Engineer: What is the target, and where does the binder sit on it?

Analyst: It is a bacterial protein containing a DUF1883 domain. The site is mostly loops, with parts of a helix and a strand, and our binder, a nanobody, meets it through CDR2 and CDR3. Any effect on binding is inferred from computed structures and has not been checked by experiment.

Engineer: I number each chain sequentially, with no antibody scheme.

The target is: MNFLHYELRLKKGDVVEVKIDKQANVQLLDEISFTNYKKGKKYSSIGGLSKDLLVKLTSPYKGLWHLVVDLGGHAGTVKASVQVNKG

The starting nanobody is: QVQLVESGGGSVQAGGSLRLSCAASGKTSSIYFMGWFRQAPGKEREGVAALSANGSWTYYADSVKGRFTVSLDNAKNTVYLQMNSLKPEDTALYYCAASDGWISRRLTVENYDYWGQGTQVTVSA

Structure prediction before any mutation:
Amino acid sequence: MNFLHYELRLKKGDVVEVKIDKQANVQLLDEISFTNYKKGKKYSSIGGLSKDLLVKLTSPYKGLWHLVVDLGGHAGTVKASVQVNKG
Amino acid sequence: QVQLVESGGGSVQAGGSLRLSCAASGKTSSIYFMGWFRQAPGKEREGVAALSANGSWTYYADSVKGRFTVSLDNAKNTVYLQMNSLKPEDTALYYCAASDGWISRRLTVENYDYWGQGTQVTVSA
């Protein structure tokens, strides 16, 4: 499964701003959820399928977070830019 | 929590069409994905089609692309499977399923938590 992946060291309240060029799945995943995402297993996330081209996701606690951007398993490419605003 | 009831199965000659319905009730606001699976005699249950709960993303097994269409009626909490150009190999018990979590493999049986009882589809030559 093709996806864009960004590793982000975040703390509680940090806001991840993601600008995408088309509608996409945009999710912030902790380590366990990212492992399950890659394995094709059920997982929990912050964010989801977005109709908006600017997505803001807030980290609920500190740690290593994985931002993933994909087209829901559909073919094609998506471009994304990522900015973290420290809370 | 979530109850799923399929209907619309039946017998049809090859080349025919059927439309299956899956009515969802209970705590449906917790559902992220719904899908259709099938099991032919002697075979494992396999994914046929799925969609996100808002209807924006649809997924199909290669064997049914171009012939089957999955859709959602949010007002009725009902998912449909329109099956056109049916073939004898489509004969199976068809199940509706729902997942209350995010999944990246949408046609994988193990990712779905709630299941209907199934509706039989029989396609004769």

Each mutant comes from the parent, the best design so far. What does T58H/I103W/R106G do?

Analyst: It ranks lower, and no reliable complex emerges. In the parent, Thr58 makes a backbone hydrogen bond to target His74, Ile103 rests against target Lys42, and Arg106 bonds to the backbone of target Gly72. The swaps come together, so none can be singled out.

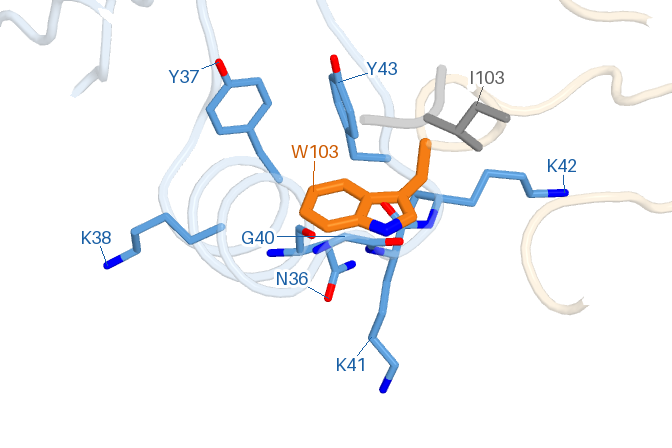
I103W laid onto the parent's pose near target Tyr37, Lys42 and Tyr43, with the old side chain gray, the new one orange and target residues blue. Only one of the repeated predictions is pictured each time, with dashes for its possible hydrogen bonds; the discussion ignores those that don't recur across predictions.

Engineer: What about R105K?

Analyst: That is predicted to be neutral, so the parent stays. Lysine keeps the positive charge and lies against target Gly40 as arginine does, which suggests the guanidinium group is dispensable.

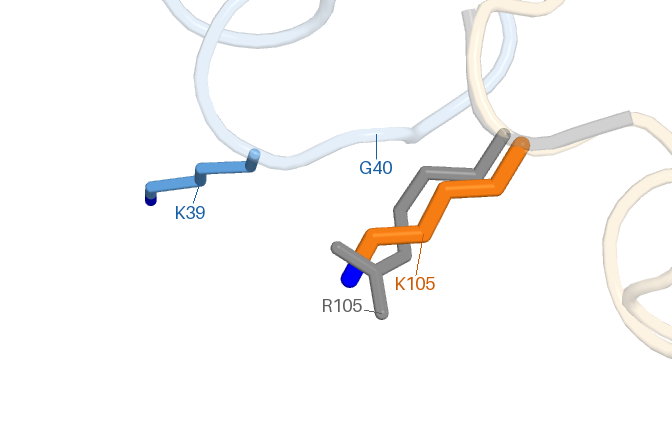
R105K beside target Lys39 and Gly40.

Engineer: And S99N/R105N/D113L?

Analyst: It ranks much lower, with no dependable placement. The parent's Ser99 grazes target Lys42, Arg105 touches target Gly40, and Asp113 forms a salt bridge with that same lysine. Leucine cannot supply the charge, a plausible but unseparated cause.

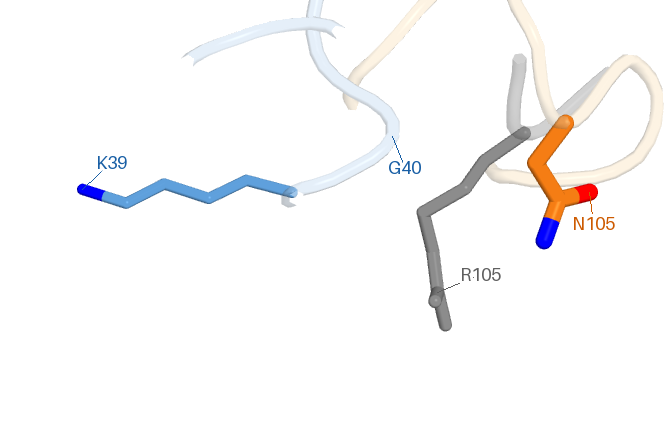
R105N near target Lys39 and Gly40.

Engineer: How does I103L fare?

Analyst: It is predicted to be strongly beneficial and becomes the parent. Both isomers lean on target Lys42, while the binder's Trp102 trades its hydrogen bond to target Ser45 for packing. Leucine branches farther from the backbone and may fit the lysine's hydrocarbon stem better, though the contacts hardly explain so large a gain.

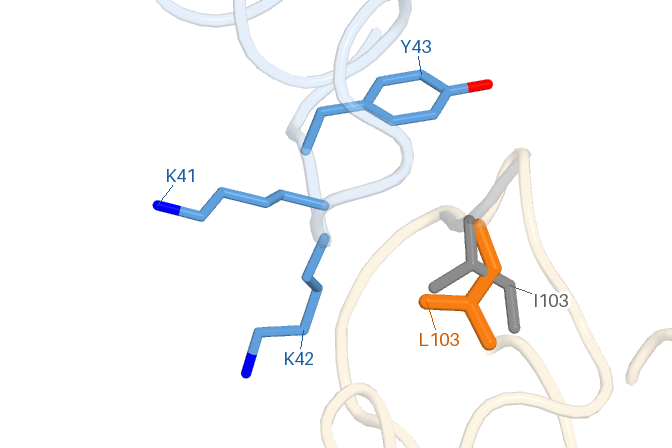
I103L beside target Lys41, Lys42 and Tyr43.

Engineer: Now R105K on this parent?

Analyst: It ranks about level and is not kept. Either long, basic side chain reaches target Gly40.

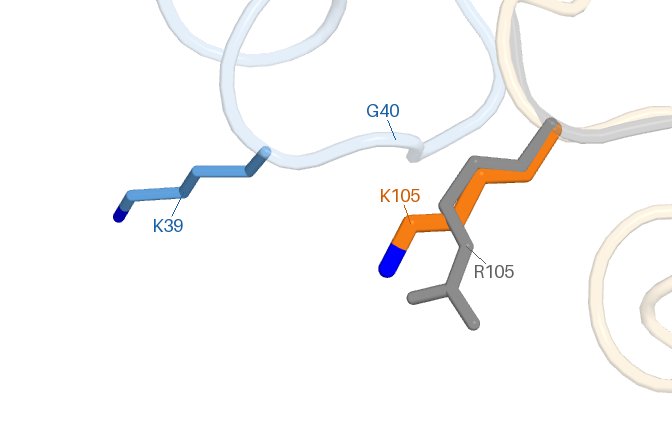
R105K with target Lys39 and Gly40.

Engineer: What happens with D100L/S104L?

Analyst: The pair is predicted to be severely deleterious, and the pose becomes uncertain. The parent's Asp100 has a salt bridge to target Lys42, while Ser104 touches target Met1 and Tyr37 and hydrogen-bonds to that tyrosine's backbone. Leucine side chains can make neither polar interaction, so either swap could be responsible.

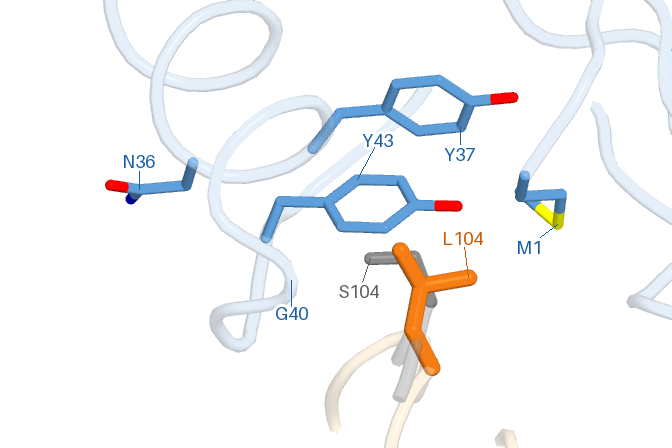
S104L among target Met1, Asn36, Tyr37, Gly40 and Tyr43.

Engineer: And N54D/S56G/R105K?

Analyst: This ranks higher, and all three swaps carry forward. Asp54 settles against target Leu49, which asparagine only brushed, and Gly56 skims target Gln23 and Leu49. The binder's Trp57 gains packing and a hydrogen bond with target Asn25, although Arg106 loses its packing with target Gly72. Lys105 still touches target Gly40. Since R105K alone is neutral, I suspect the CDR2 pair, perhaps through glycine's flexibility letting the loop settle.

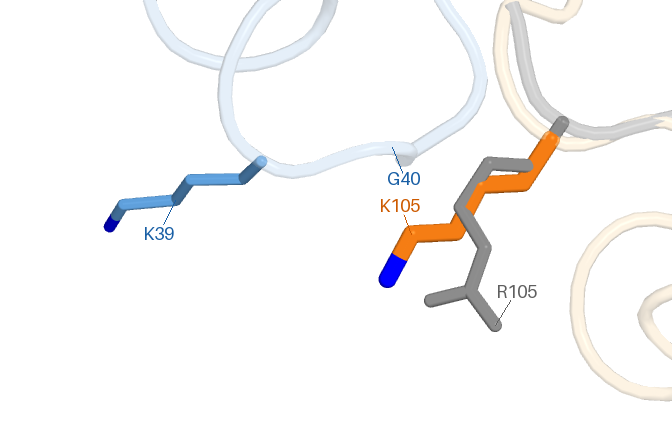
R105K next to target Lys39 and Gly40.

Engineer: Where does Y59H/L103F/D113L rank?

Analyst: Far lower, without a trustworthy pose. The parent's Tyr59 lies against target Gly72 and His74 and bonds to the glycine's backbone, which the shorter histidine may not reach. The other swaps replace the leucine and the salt-bridging aspartate at target Lys42. Any of them could contribute.

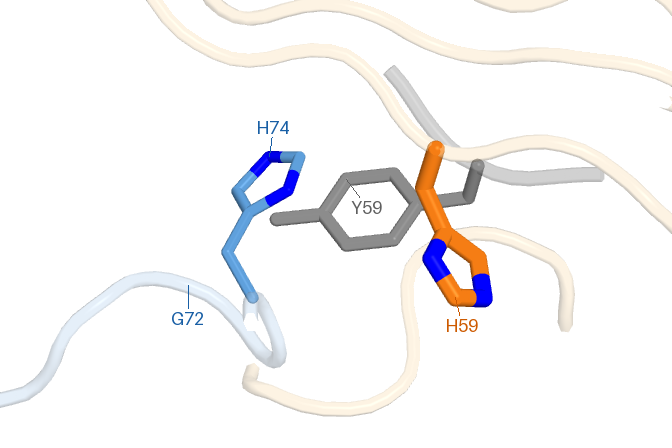
Y59H near target Gly72 and His74.

Engineer: What about F33Y/T58N?

Analyst: It is predicted to be beneficial and takes over as parent. Binder position 33, in CDR1, has no lasting target contact with either ring, and Asn58 keeps threonine's backbone hydrogen bond to target His74. The contacts do not explain the gain or show which swap provides it.

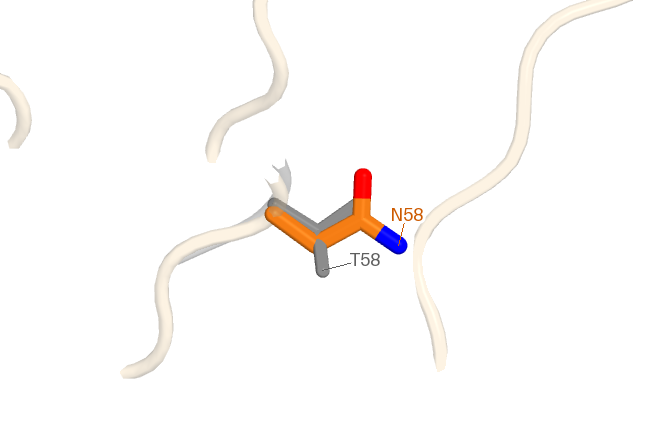
T58N, with no target residue close enough to draw.

Engineer: What does S104Q do?

Analyst: It ranks much lower. Glutamine touches target Met1, Tyr37 and Gly40 but loses serine's hydrogen bond to the Tyr37 backbone. The binder's Asn111 also loses its bond to the target Gly40 backbone, and Asp113 its packing with target Lys42. The longer side chain probably displaces the loop, so touching more of the target need not help.

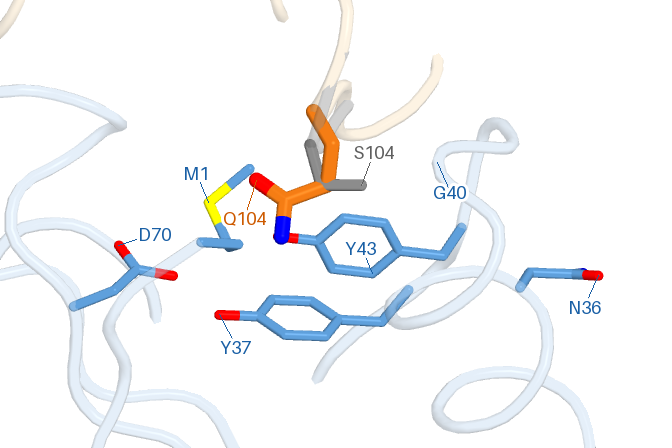
S104Q among target Met1, Asn36, Tyr37, Gly40 and Tyr43.

Engineer: And S29F/Y32K/W102Y?

Analyst: Together they are predicted to be neutral, and the parent stands. Binder positions 29 and 32 make no steady target contact before or after. Tyr102 gives up tryptophan's contacts with target Gln27 and Gly48 and adds Ser44, while keeping Ser45, Tyr43 and the backbone-to-backbone bond with Tyr43. A smaller aromatic ring seems tolerable in this combination.

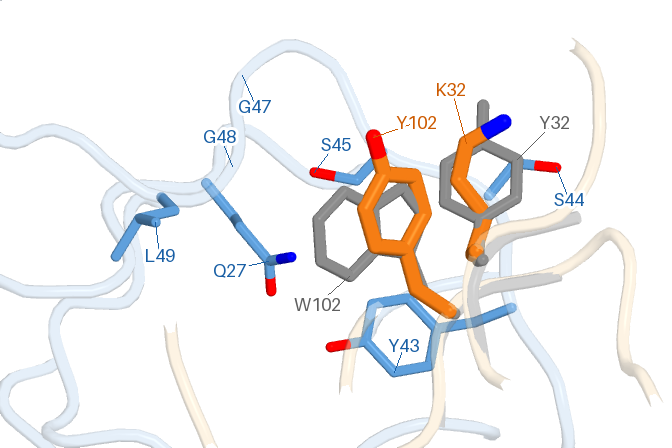
W102Y and Y32K, with target Gln27, Tyr43, Ser44, Ser45 and Gly48.

Engineer: How about L103E?

Analyst: That is predicted to be highly deleterious, leaving no convincing complex. One might expect glutamate to pair with target Lys42, but leucine's contact there is nonpolar. I infer that this position needs a hydrophobic surface, with the binder's Asp100 and Asp113 already answering the charge.

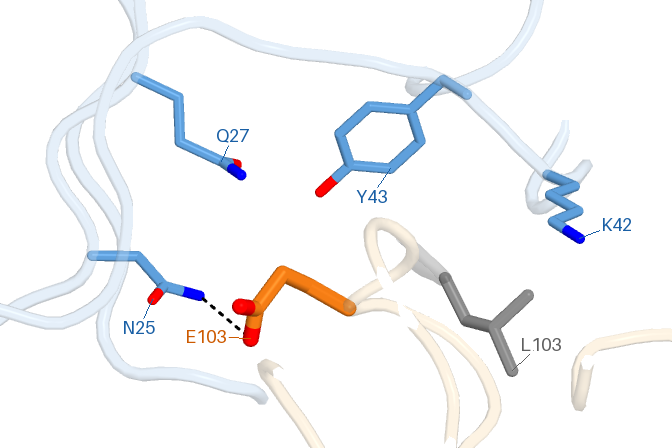
L103E near target Asn25, Gln27, Lys42 and Tyr43.

Engineer: What comes of S30I?

Analyst: The ranking is essentially unchanged, and the swap is left out. Neither side chain holds a contact with the target, so the added hydrophobic surface apparently finds no partner.

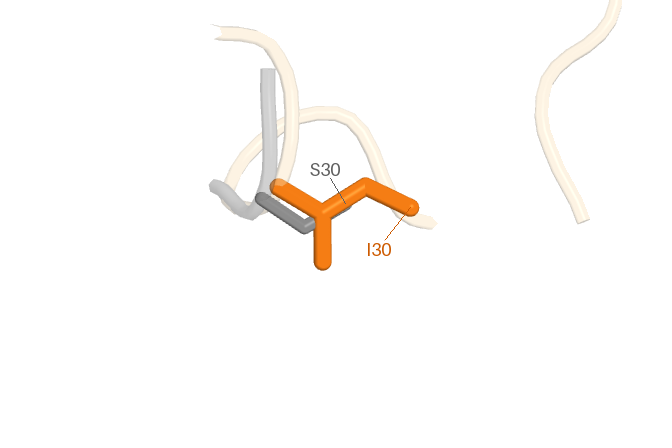
S30I, with no target residue near enough to show.

Engineer: And S104L alone?

Analyst: It ranks far lower, and its placement is unreliable. Leucine lacks the hydroxyl for serine's bond to the target Tyr37 backbone, and it is bulkier. Together with the glutamine result, this suggests a spot suited to a small hydrogen-bonding residue.

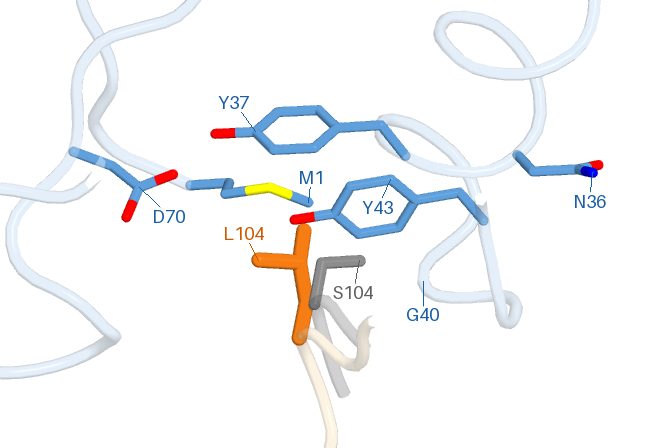
S104L surrounded by target Met1, Asn36, Tyr37, Gly40 and Tyr43.

Engineer: What is the prediction for W57S?

Analyst: Strongly deleterious. Tryptophan spreads across target Ala24, Asn25, Leu49, Leu71, Gly72 and His74 and hydrogen-bonds to Asn25, whereas serine offers only a bond to His74. Its binder neighbours suffer too: Asp54 leaves target Leu49, Asn58 loses its backbone bond, and Tyr59 loses packing with target Gly72. The broad indole ring appears to anchor CDR2.

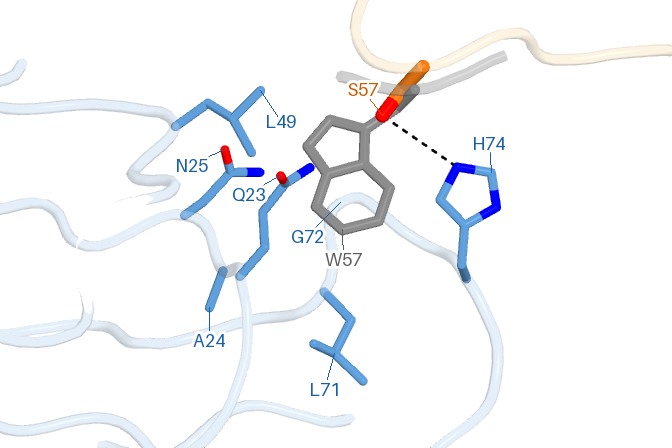
W57S facing target Ala24, Asn25, Leu49, Leu71, Gly72 and His74.

Engineer: How does N58S/D100E compare?

Analyst: It ranks a long way lower. Ser58 preserves the backbone bond to target His74, but Glu100 loses aspartate's salt bridge to target Lys42 and finds no stable replacement. The extra methylene may misplace the charge, though D100E is not isolated here.

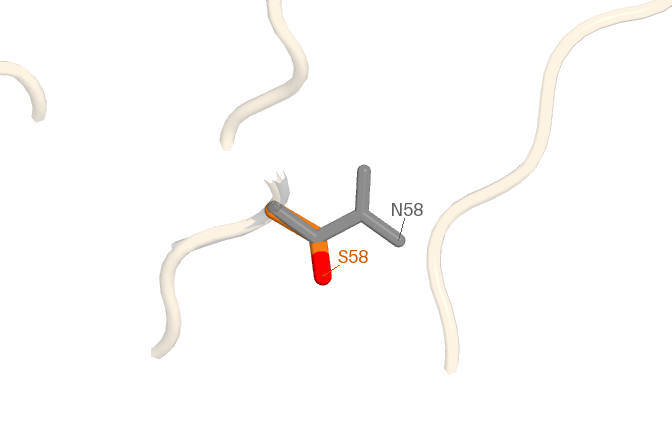
N58S, with no target residue within drawing distance.

Engineer: And R106P?

Analyst: It is predicted to be neutral, so the parent keeps arginine. Proline drops the hydrogen bond to the target Gly72 backbone and has no steady contact of its own, while the binder's Trp102 switches from packing to hydrogen bonding with target Ser45. The arginine's bond seems to contribute little.

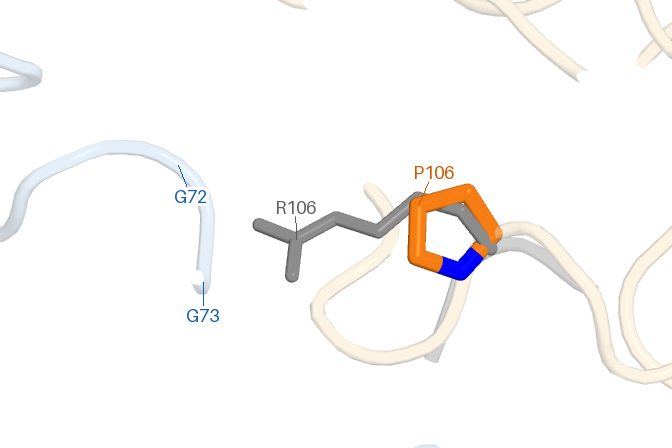
R106P near target Gly72 and Gly73.

Engineer: What about Y59W/L103R?

Analyst: That ranks much lower, with no well-defined complex. Tryptophan removes the hydroxyl suited to bonding with the target Gly72 backbone, and arginine replaces a nonpolar contact with positive charge beside target Lys42. Either could do the damage.

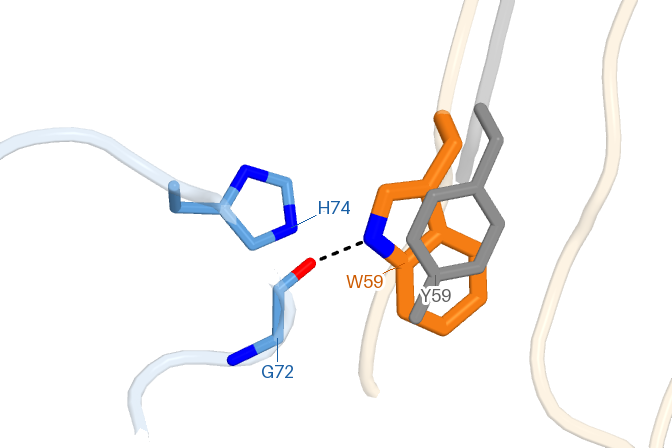
Y59W near target Gly72 and His74.

Engineer: And S99E/W102Y?

Analyst: The mutant is predicted to be severely deleterious, and its pose is unresolved. The parent's Ser99 only skims target Lys42, while Trp102 covers target Gln27, Tyr43, Ser45 and Gly48. Because Tyr102 is tolerated in another combination, suspicion falls on Glu99, which may crowd the binder's aspartates, but that remains an inference.

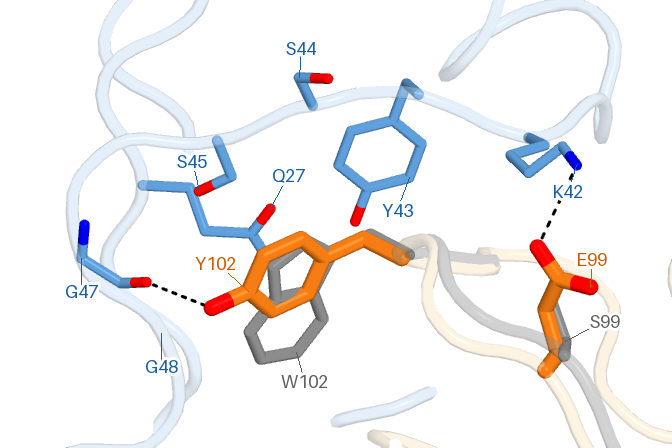
W102Y and S99E, with target Gln27, Lys42, Tyr43, Ser45 and Gly48.

Engineer: Which design is best overall?

Analyst: The one carrying F33Y/N54D/S56G/T58N/I103L/R105K. It ranks far higher than the start, and its interface is confidently modelled.

Its sequence is: QVQLVESGGGSVQAGGSLRLSCAASGKTSSIYYMGWFRQAPGKEREGVAALSADGGWNYYADSVKGRFTVSLDNAKNTVYLQMNSLKPEDTALYYCAASDGWLSKRLTVENYDYWGQGTQVTVSA

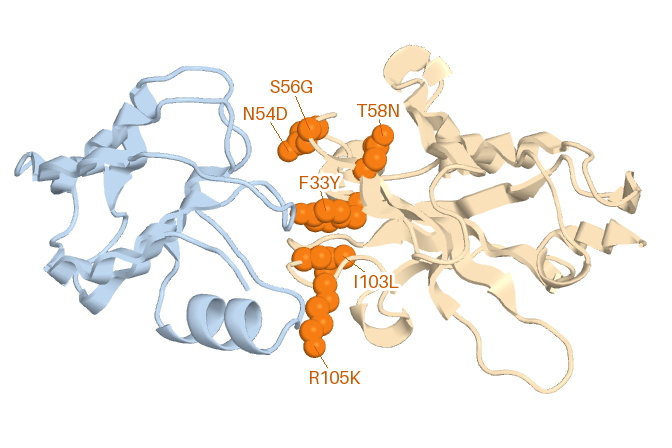
The final complex, with the target pale blue, the binder pale orange and side chains that differ from the start as orange spheres.

Engineer: So what does this target want from a binder?

Analyst: In CDR2, the predictions favor a broad aromatic, Trp57, over the target's Leu49 and Leu71 patch, with Tyr59 reaching target Gly72. Position 58 meets target His74 through its backbone. Asp54, Gly56, Asn58 and CDR1's Tyr33 are favored only as parts of combinations.

In CDR3, they favor surrounding target Lys42 with Leu103 for nonpolar contact and Asp100 and Asp113 for charge, although neither aspartate is swapped alone. Position 102 suits an aromatic along target Tyr43, and position 104 a small serine bonded to the target Tyr37 backbone. Positions 30, 105 and 106 tolerate their single swaps.

The predictions argue against shrinking Trp57, enlarging Ser104 or putting charge at 103 and, less directly, against replacing Tyr59, Ser99 or the CDR3 aspartates.